User: The target is a YugN-like family protein: MKFKENKLEGVIIEFQVLEEIMNESGFDYQFDYERVTFDYKMIDEVKNDTYYFRIPAHVEQGEIPKAGSTVRMMVPYVGKHYYPHGIEYDEEFPTRVLDKCAQKLNLVQGKIEAEKQD
The starting antibody Fv, numbered sequentially along each chain, is: VH: QVQLVQSGAEVKKPGSSVKVSCKASGGIISSLAISWVRQAPGQGLEWMGWIIPFYDKTNYAQKFQGRVIITADESSNTAYMELNSLKSEDTAVYYCAKNARGWRGSGSPRSPTRMYIWGQGTMVTVSS VL: DIVLTQTPLSLPVSLGDQASISCRSSQSLLGSNGYSRLHWYLQKPGQSPKLLIYKVSFQFSGVPDRFSGSGSGTDFTLKISRVEAEDLGVYFCSQDTLNGPTTFGAGTKLELK

Predicted starting complex, target first:
Amino acid sequence: MKFKENKLEGVIIEFQVLEEIMNESGFDYQFDYERVTFDYKMIDEVKNDTYYFRIPAHVEQGEIPKAGSTVRMMVPYVGKHYYPHGIEYDEEFPTRVLDKCAQKLNLVQGKIEAEKQD
Amino acid sequence: QVQLVQSGAEVKKPGSSVKVSCKASGGIISSLAISWVRQAPGQGLEWMGWIIPFYDKTNYAQKFQGRVIITADESSNTAYMELNSLKSEDTAVYYCAKNARGWRGSGSPRSPTRMYIWGQGTMVTVSS
Amino acid sequence: DIVLTQTPLSLPVSLGDQASISCRSSQSLLGSNGYSRLHWYLQKPGQSPKLLIYKVSFQFSGVPDRFSGSGSGTDFTLKISRVEAEDLGVYFCSQDTLNGPTTFGAGTKLELK
């Protein structure tokens, strides 16, 4: 499921600045070629289901994670992990999971906006 | 995770200079922003200046302008603070600290903000 | 330079008390993006300062939920809902508004009665 209404998509930000914000917000990350994906894991203990809220970014300038590199943020999304099949994105998600994603999205957006220097 | 380790305590005479080192580990000094802050015995905190080594930019508090030199050396992964023309009033613990940095849409560097990783401090005593 | 005035300078408490520390700025810290660059540090005896709260109300990583910050413009407050022994020390507010140098308040010593 994509979070098309967001304030992140298209933001160009230095990778080190973004990494610090995302780490402080409880996200890990992984590189895949010229992309970085920040992951927030959620477990529904009642159903024993695992969900991932993901915030991708693509290299804009330089080489991540090197000093001075920048990324362009992309559309956030959530998926459910089906072991061993992988993660599924095209389904209905529990309200509790979507509310947590919205909470984390708002947190990250607020921190990024707070660090902006016009 | 970045850690900052400072050089040892120093005893200096008035009129001399001191150069305190701040070695980074778990990160590359050129990717950081580093502030220097001092604290006289029993007193509050006083910001001296910052450096952003990648952009070769410094900013000094007006009080220290002309007496302080903040530098960084990428080969040793170390920042330095040099304070010249020392007086007894310069007796203090000197801290280095890693700043967070802001951002702008073009990716240009912006002023450092809050200090969230601190070195252990270096006592500098100025006495005759 | 922006002057930060902290009150009280000394705050005697019993463990479990609620504590409230004020920081007042000589001019507005409100940025064009609606945020104030006002931060709170704790310095425990014999230690380096540690960041608690940044930009008024953002908790730094690992800081307990009993710490909260509020305020806007010129008046800011740090609250501790239930003081623990590890919270004792000196609290500093700090600002780094773009138009001048970073400055600190004089500090508030949180100590046992």

Model: All structures and binding outcomes here are computer predictions, not measurements.

User: Should I prioritize lysine in place of heavy Arg101, with methionine in place of heavy Gly105? The arginine salt-bridges to target Glu14 and hydrogen-bonds to Gln16, while the glycine grazes target Ile12.

Model: There is no particular reason to, as predicted binding is essentially unchanged. Lysine keeps the salt bridge but loses the hydrogen bond, and methionine reaches target Lys116 and Asp118. Loss and gain may cancel.

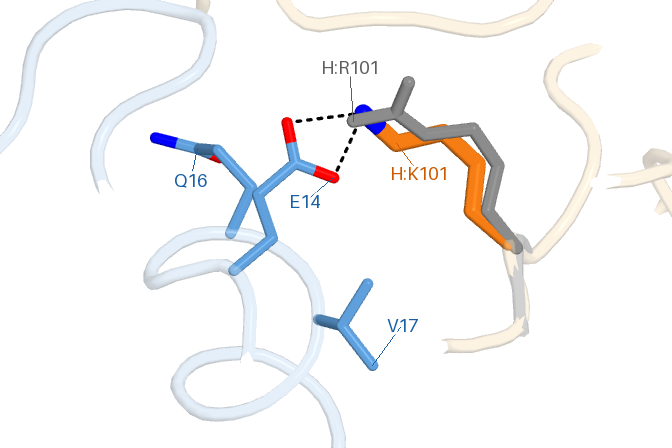
Lysine in place of heavy Arg101 near target Glu14, Gln16 and Val17, with the old side chain gray, the new orange and the target blue. The close-ups each come from a single predicted structure, whose polar contacts are dashed; some don't hold up in repeat predictions, and the text doesn't count them.

User: How does tryptophan in place of light Tyr54 stack up? This framework tyrosine lies against target Glu24 and hydrogen-bonds to it and Lys111.

Model: It is predicted to be far ahead, and becomes the baseline. Tryptophan keeps the bond to target Glu24 and packs against Glu24, Lys111 and Glu115. Its broader ring probably covers more of the carbon stems of these charged helix residues.

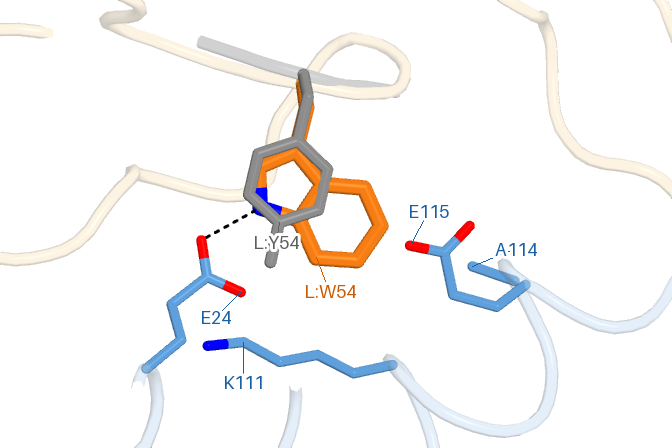
Tryptophan in place of light Tyr54, near target Glu24, Lys111 and Glu115.

User: Is alanine in place of heavy Ser31, with serine in place of light Phe60, an improvement? Ser31 hydrogen-bonds to target Gln16, and Phe60 rests on target Glu24.

Model: Yes, a predicted improvement, and both carry forward. Alanine meets target Ala67, serine only brushes Glu24, and heavy Arg104 gains a bond to the target's Gln117 backbone. Less bulk around Glu24 may help, but neither mutation is tested alone.

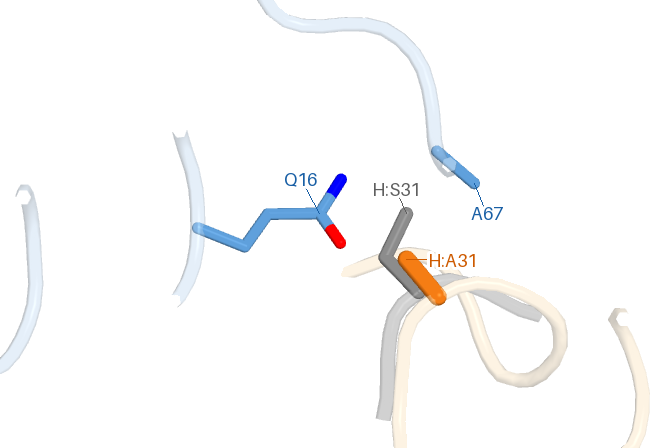
Alanine in place of heavy Ser31, near target Gln16 and Ala67.

User: Does the binder attach better with arginine in place of heavy Ala31, leucine in place of heavy Arg110 and leucine in place of light Ser60? The old residues respectively touch target Ala67, salt-bridge to Glu14 and brush Glu24.

Model: No, it is predicted to attach far less well. The arginine reaches target Glu19 and Pro65, and the leucines meet Gln117 and Glu24. However, heavy position 110 loses its salt bridge, light Lys55 loses another to target Glu115, and light Trp54 stops packing on Glu24. These losses may outweigh the additions.

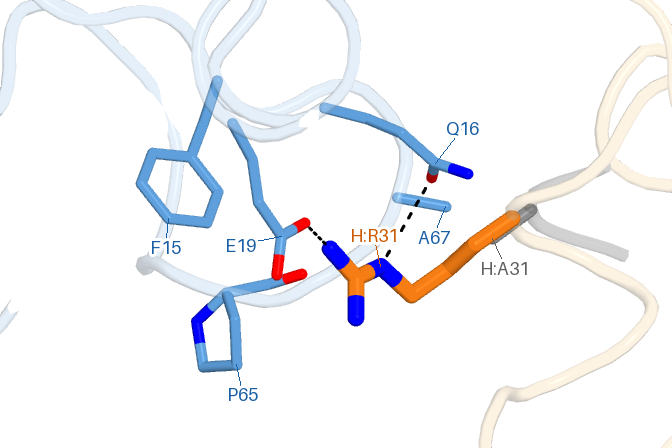
Arginine in place of heavy Ala31, near target Gln16, Glu19, Pro65 and Ala67.

User: Is the interaction likely to be reinforced by aspartate in place of heavy Gly105 and phenylalanine in place of heavy Arg114? The glycine grazes target Ile12, and the arginine salt-bridges to target Glu115.

Model: No, the prediction is that it is undermined. Aspartate pairs with target Lys116, but phenylalanine merely lies against Glu115, which also loses its bridge to light Lys55. Stripping that carboxylate of both positive partners is a plausible cost.

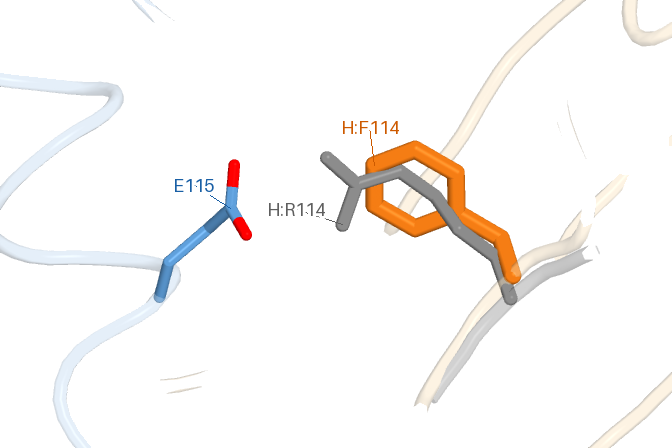
Phenylalanine in place of heavy Arg114, beside target Glu115.

User: Should I prioritize tyrosine in place of heavy Trp103, with methionine in place of light Lys55? In CDR-H3, the tryptophan nestles among target Val11, Ile13, Val17, Ile112, Glu115 and Lys116. The lysine contacts target Ala114 and salt-bridges to Glu115.

Model: Yes, predicted binding rises, making this the baseline. Tyrosine preserves the packing and the hydrogen bond to the target's Ile112 backbone. Methionine keeps only the packing on Ala114, while light Phe58 gains target Leu107. A nonpolar chain may suit Ala114, with heavy Arg114 still available for target Glu115, though the credit cannot be divided.

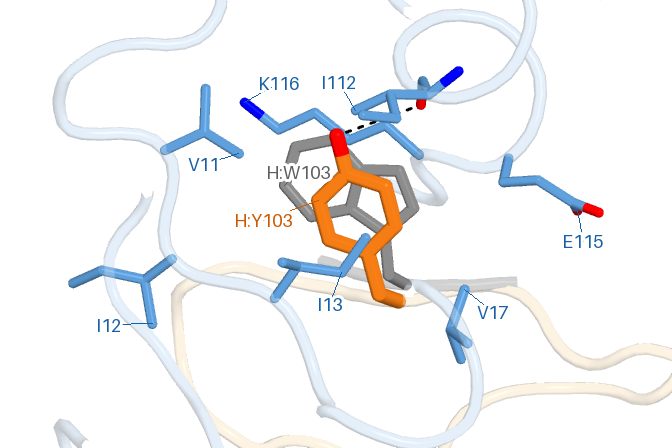
Tyrosine in place of heavy Trp103, among target Val11, Ile13, Val17 and Ile112.

User: How does serine in place of heavy Ala31, with arginine in place of heavy Ser111, compare? The alanine skims target Gln16 and Ala67, and Ser111 bonds through its backbone to target Gln117.

Model: They come out roughly level in the predictions, so the baseline stands. Serine sits against target Ala67, and arginine keeps the backbone bond, which presumably needs no particular side chain.

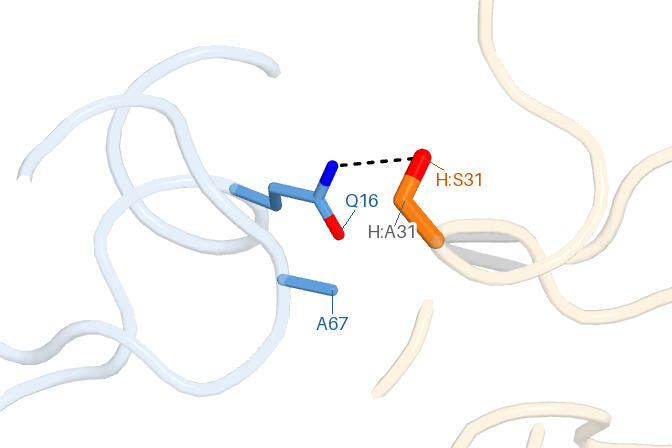
Serine in place of heavy Ala31, near target Gln16 and Ala67.

User: Is it an improvement to put histidine in place of heavy Tyr55, threonine in place of heavy Ser111 and methionine in place of light Tyr35? The old residues respectively graze target Glu14, bond to Gln117, and cover Glu113 and Ala114 with a hydrogen bond to Glu113.

Model: No, it is predicted to be on par. Histidine makes no lasting contact, threonine keeps the backbone bond, and methionine covers both helix residues. That coverage may matter more than the lost hydrogen bond.

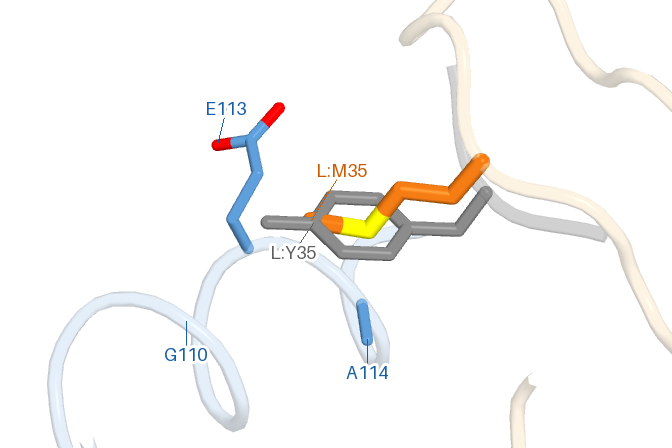
Methionine in place of light Tyr35, near target Gly110, Glu113 and Ala114.

User: Does it attach better with arginine in place of heavy Ala31, isoleucine in place of light Tyr35 and tyrosine in place of light Trp54? The alanine skims target Gln16 and Ala67, Tyr35 covers Glu113 and Ala114, and Trp54 spans Glu24, Lys111 and Glu115.

Model: No, modelled attachment is weaker. Arginine salt-bridges to target Glu19 and isoleucine retains the packing, but tyrosine holds only Glu24. Undoing the earlier tryptophan gain is the likeliest cause.

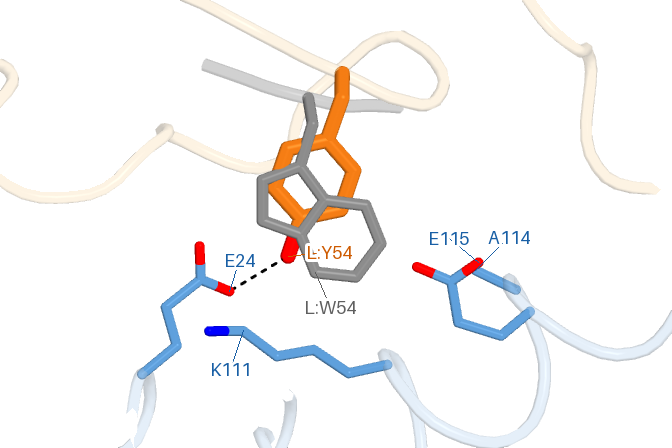
Tyrosine in place of light Trp54, near target Glu24, Lys111 and Glu115.

User: Would isoleucine in place of heavy Tyr103 and threonine in place of light Ser61 reinforce the interaction? The tyrosine fills the target's hydrophobic pocket beside Ile112, and the serine brushes target Glu24.

Model: No, they are expected to undermine it badly. Isoleucine loses target Val11 and the hydrogen bond to Ile112, while threonine stays peripheral. The short, branched chain probably underfills the pocket.

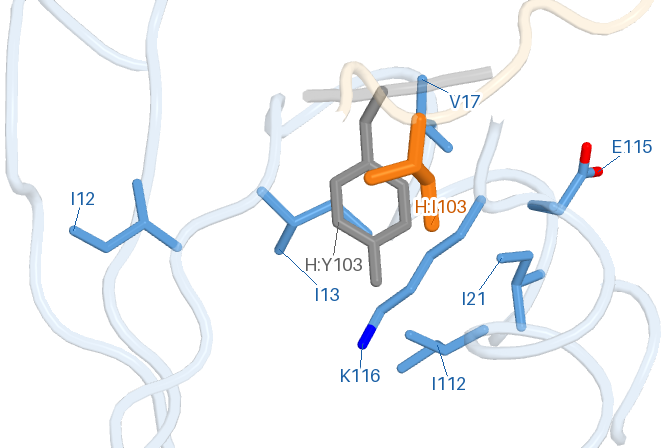
Isoleucine in place of heavy Tyr103, near target Ile13, Val17 and Ile112.

User: Should I prioritize arginine in place of heavy Ser30 and serine in place of heavy Ala31? Both old residues skim target Ala67, and the alanine also skims Gln16.

Model: Nothing argues for it, since computed binding hardly moves. Arginine finds no stable partner, and serine is as marginal as alanine. This edge of CDR-H1 seems to contribute little.

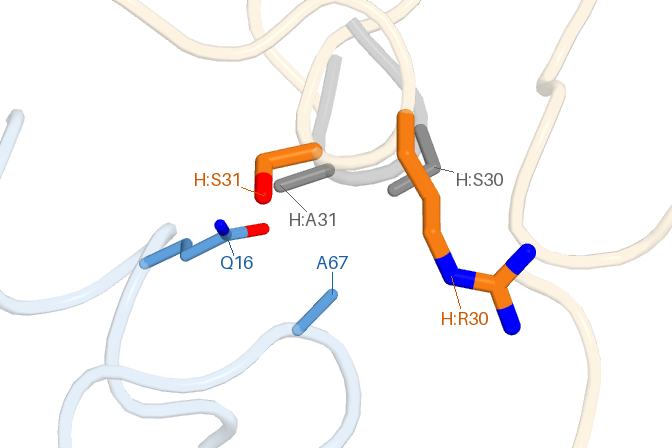
Arginine in place of heavy Ser30 and serine in place of heavy Ala31, near target Gln16 and Ala67.

User: How does tyrosine in place of heavy Phe54, with asparagine in place of light Tyr35, stack up? Phe54 rests on target Ala67 and Gly68, and Tyr35 on target Glu113 and Ala114.

Model: It falls behind the baseline in predicted binding. The new tyrosine keeps both contacts, but asparagine loses target Glu113, and light Asn33 and Leu98 each lose a contact. Asparagine may be too small and polar to cover the helix.

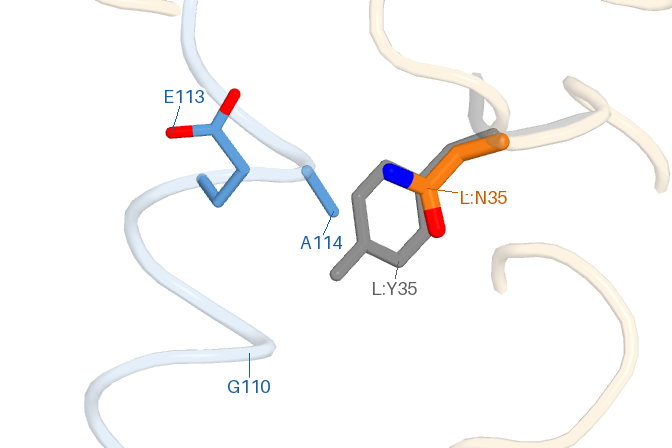
Asparagine in place of light Tyr35, near target Gly110, Glu113 and Ala114.

User: Is it an improvement to put serine in place of heavy Ala31, glutamate in place of heavy Gly107 and arginine in place of heavy Ser111? The alanine skims target Gln16 and Ala67, the glycine has no regular contact, and Ser111 bonds to target Gln117.

Model: Yes, it is a predicted improvement and the new baseline. The serine and arginine were neutral together earlier, so glutamate appears to make the difference, despite having no stable target contact. It may reposition CDR-H3, since heavy Ser106 now bonds to target Thr70 and heavy Arg110 to target Gln117. Heavy Tyr55 also gains a bond to target Glu14.

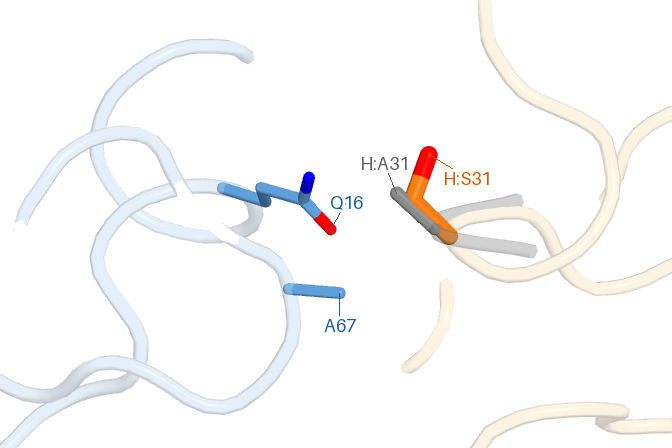
Serine in place of heavy Ala31, near target Gln16 and Ala67.

User: Does it attach better with methionine in place of heavy Tyr103? The ring contacts target Val11, Ile12, Ile13, Val17 and Ile112, among others.

Model: No, it is expected to attach less well. Methionine loses target Val11, Ile12 and Val17, along with hydrogen bonds to Ile112 and Gln117. Hydrophobicity alone seems insufficient without a broad ring and a hydrogen-bond donor.

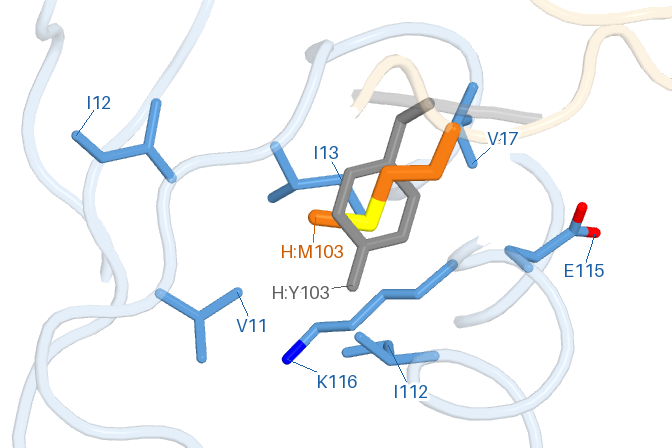
Methionine in place of heavy Tyr103, near target Val11, Ile12, Val17 and Ile112.

User: Is the interaction reinforced by threonine in place of heavy Gly102 and aspartate in place of light Asn33? The glycine lies close to target Glu14, Val17, Glu115 and Gln117. The asparagine bonds to the target backbone at Glu113, Ala114 and Lys116.

Model: No, predicted binding is far weaker, and no reliable bound arrangement emerges, so any explanation is tentative. Threonine may crowd the loop, and aspartate cannot donate hydrogen bonds to backbone carbonyls as asparagine can.

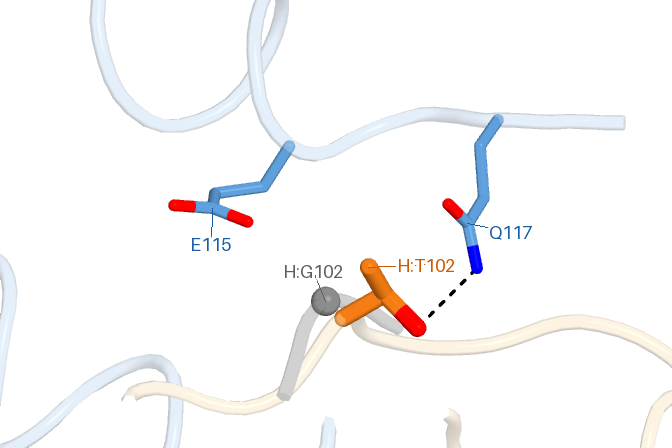
Threonine in place of heavy Gly102, with target Glu115 and Gln117.

User: Which design is best overall?

Model: The last baseline, which is predicted to bind far better than the start, with a confidently modelled interface. It carries heavy Tyr103, Glu107 and Arg111, and light Trp54, Met55 and Ser60: VH: QVQLVQSGAEVKKPGSSVKVSCKASGGIISSLAISWVRQAPGQGLEWMGWIIPFYDKTNYAQKFQGRVIITADESSNTAYMELNSLKSEDTAVYYCAKNARGYRGSESPRRPTRMYIWGQGTMVTVSS VL: DIVLTQTPLSLPVSLGDQASISCRSSQSLLGSNGYSRLHWYLQKPGQSPKLLIWMVSFQSSGVPDRFSGSGSGTDFTLKISRVEAEDLGVYFCSQDTLNGPTTFGAGTKLELK

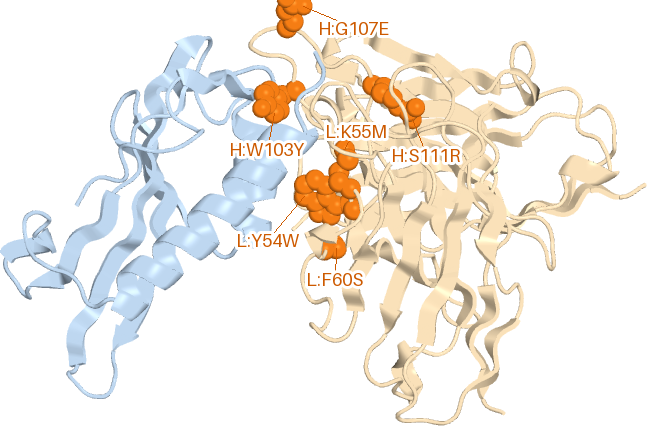
The final complex, with the target pale blue, the binder pale orange and side chains that differ from the start as orange spheres.

User: What does this target want from a binder?

Model: The predictions favor an aromatic hydrogen-bond donor at heavy 103, in the pocket lined by target Val11, Ile13, Val17 and Ile112, and tryptophan at light 54 across target Glu24, Lys111 and Glu115. Sizeable side chains at light 35 and 55 cover the target helix around Ala114. The best design keeps heavy Lys98, Arg101 and Arg114 opposite target Glu20, Glu14 and Glu115, and benefits, apparently indirectly, from heavy Glu107.

The predictions disfavor nonaromatic residues at heavy 103 and a return to tyrosine at light 54. On less direct evidence from combined mutations, they also argue against arginine at heavy 31, asparagine at light 35, leaving target Glu115 without a positive partner, and replacing heavy Gly102 and light Asn33 together.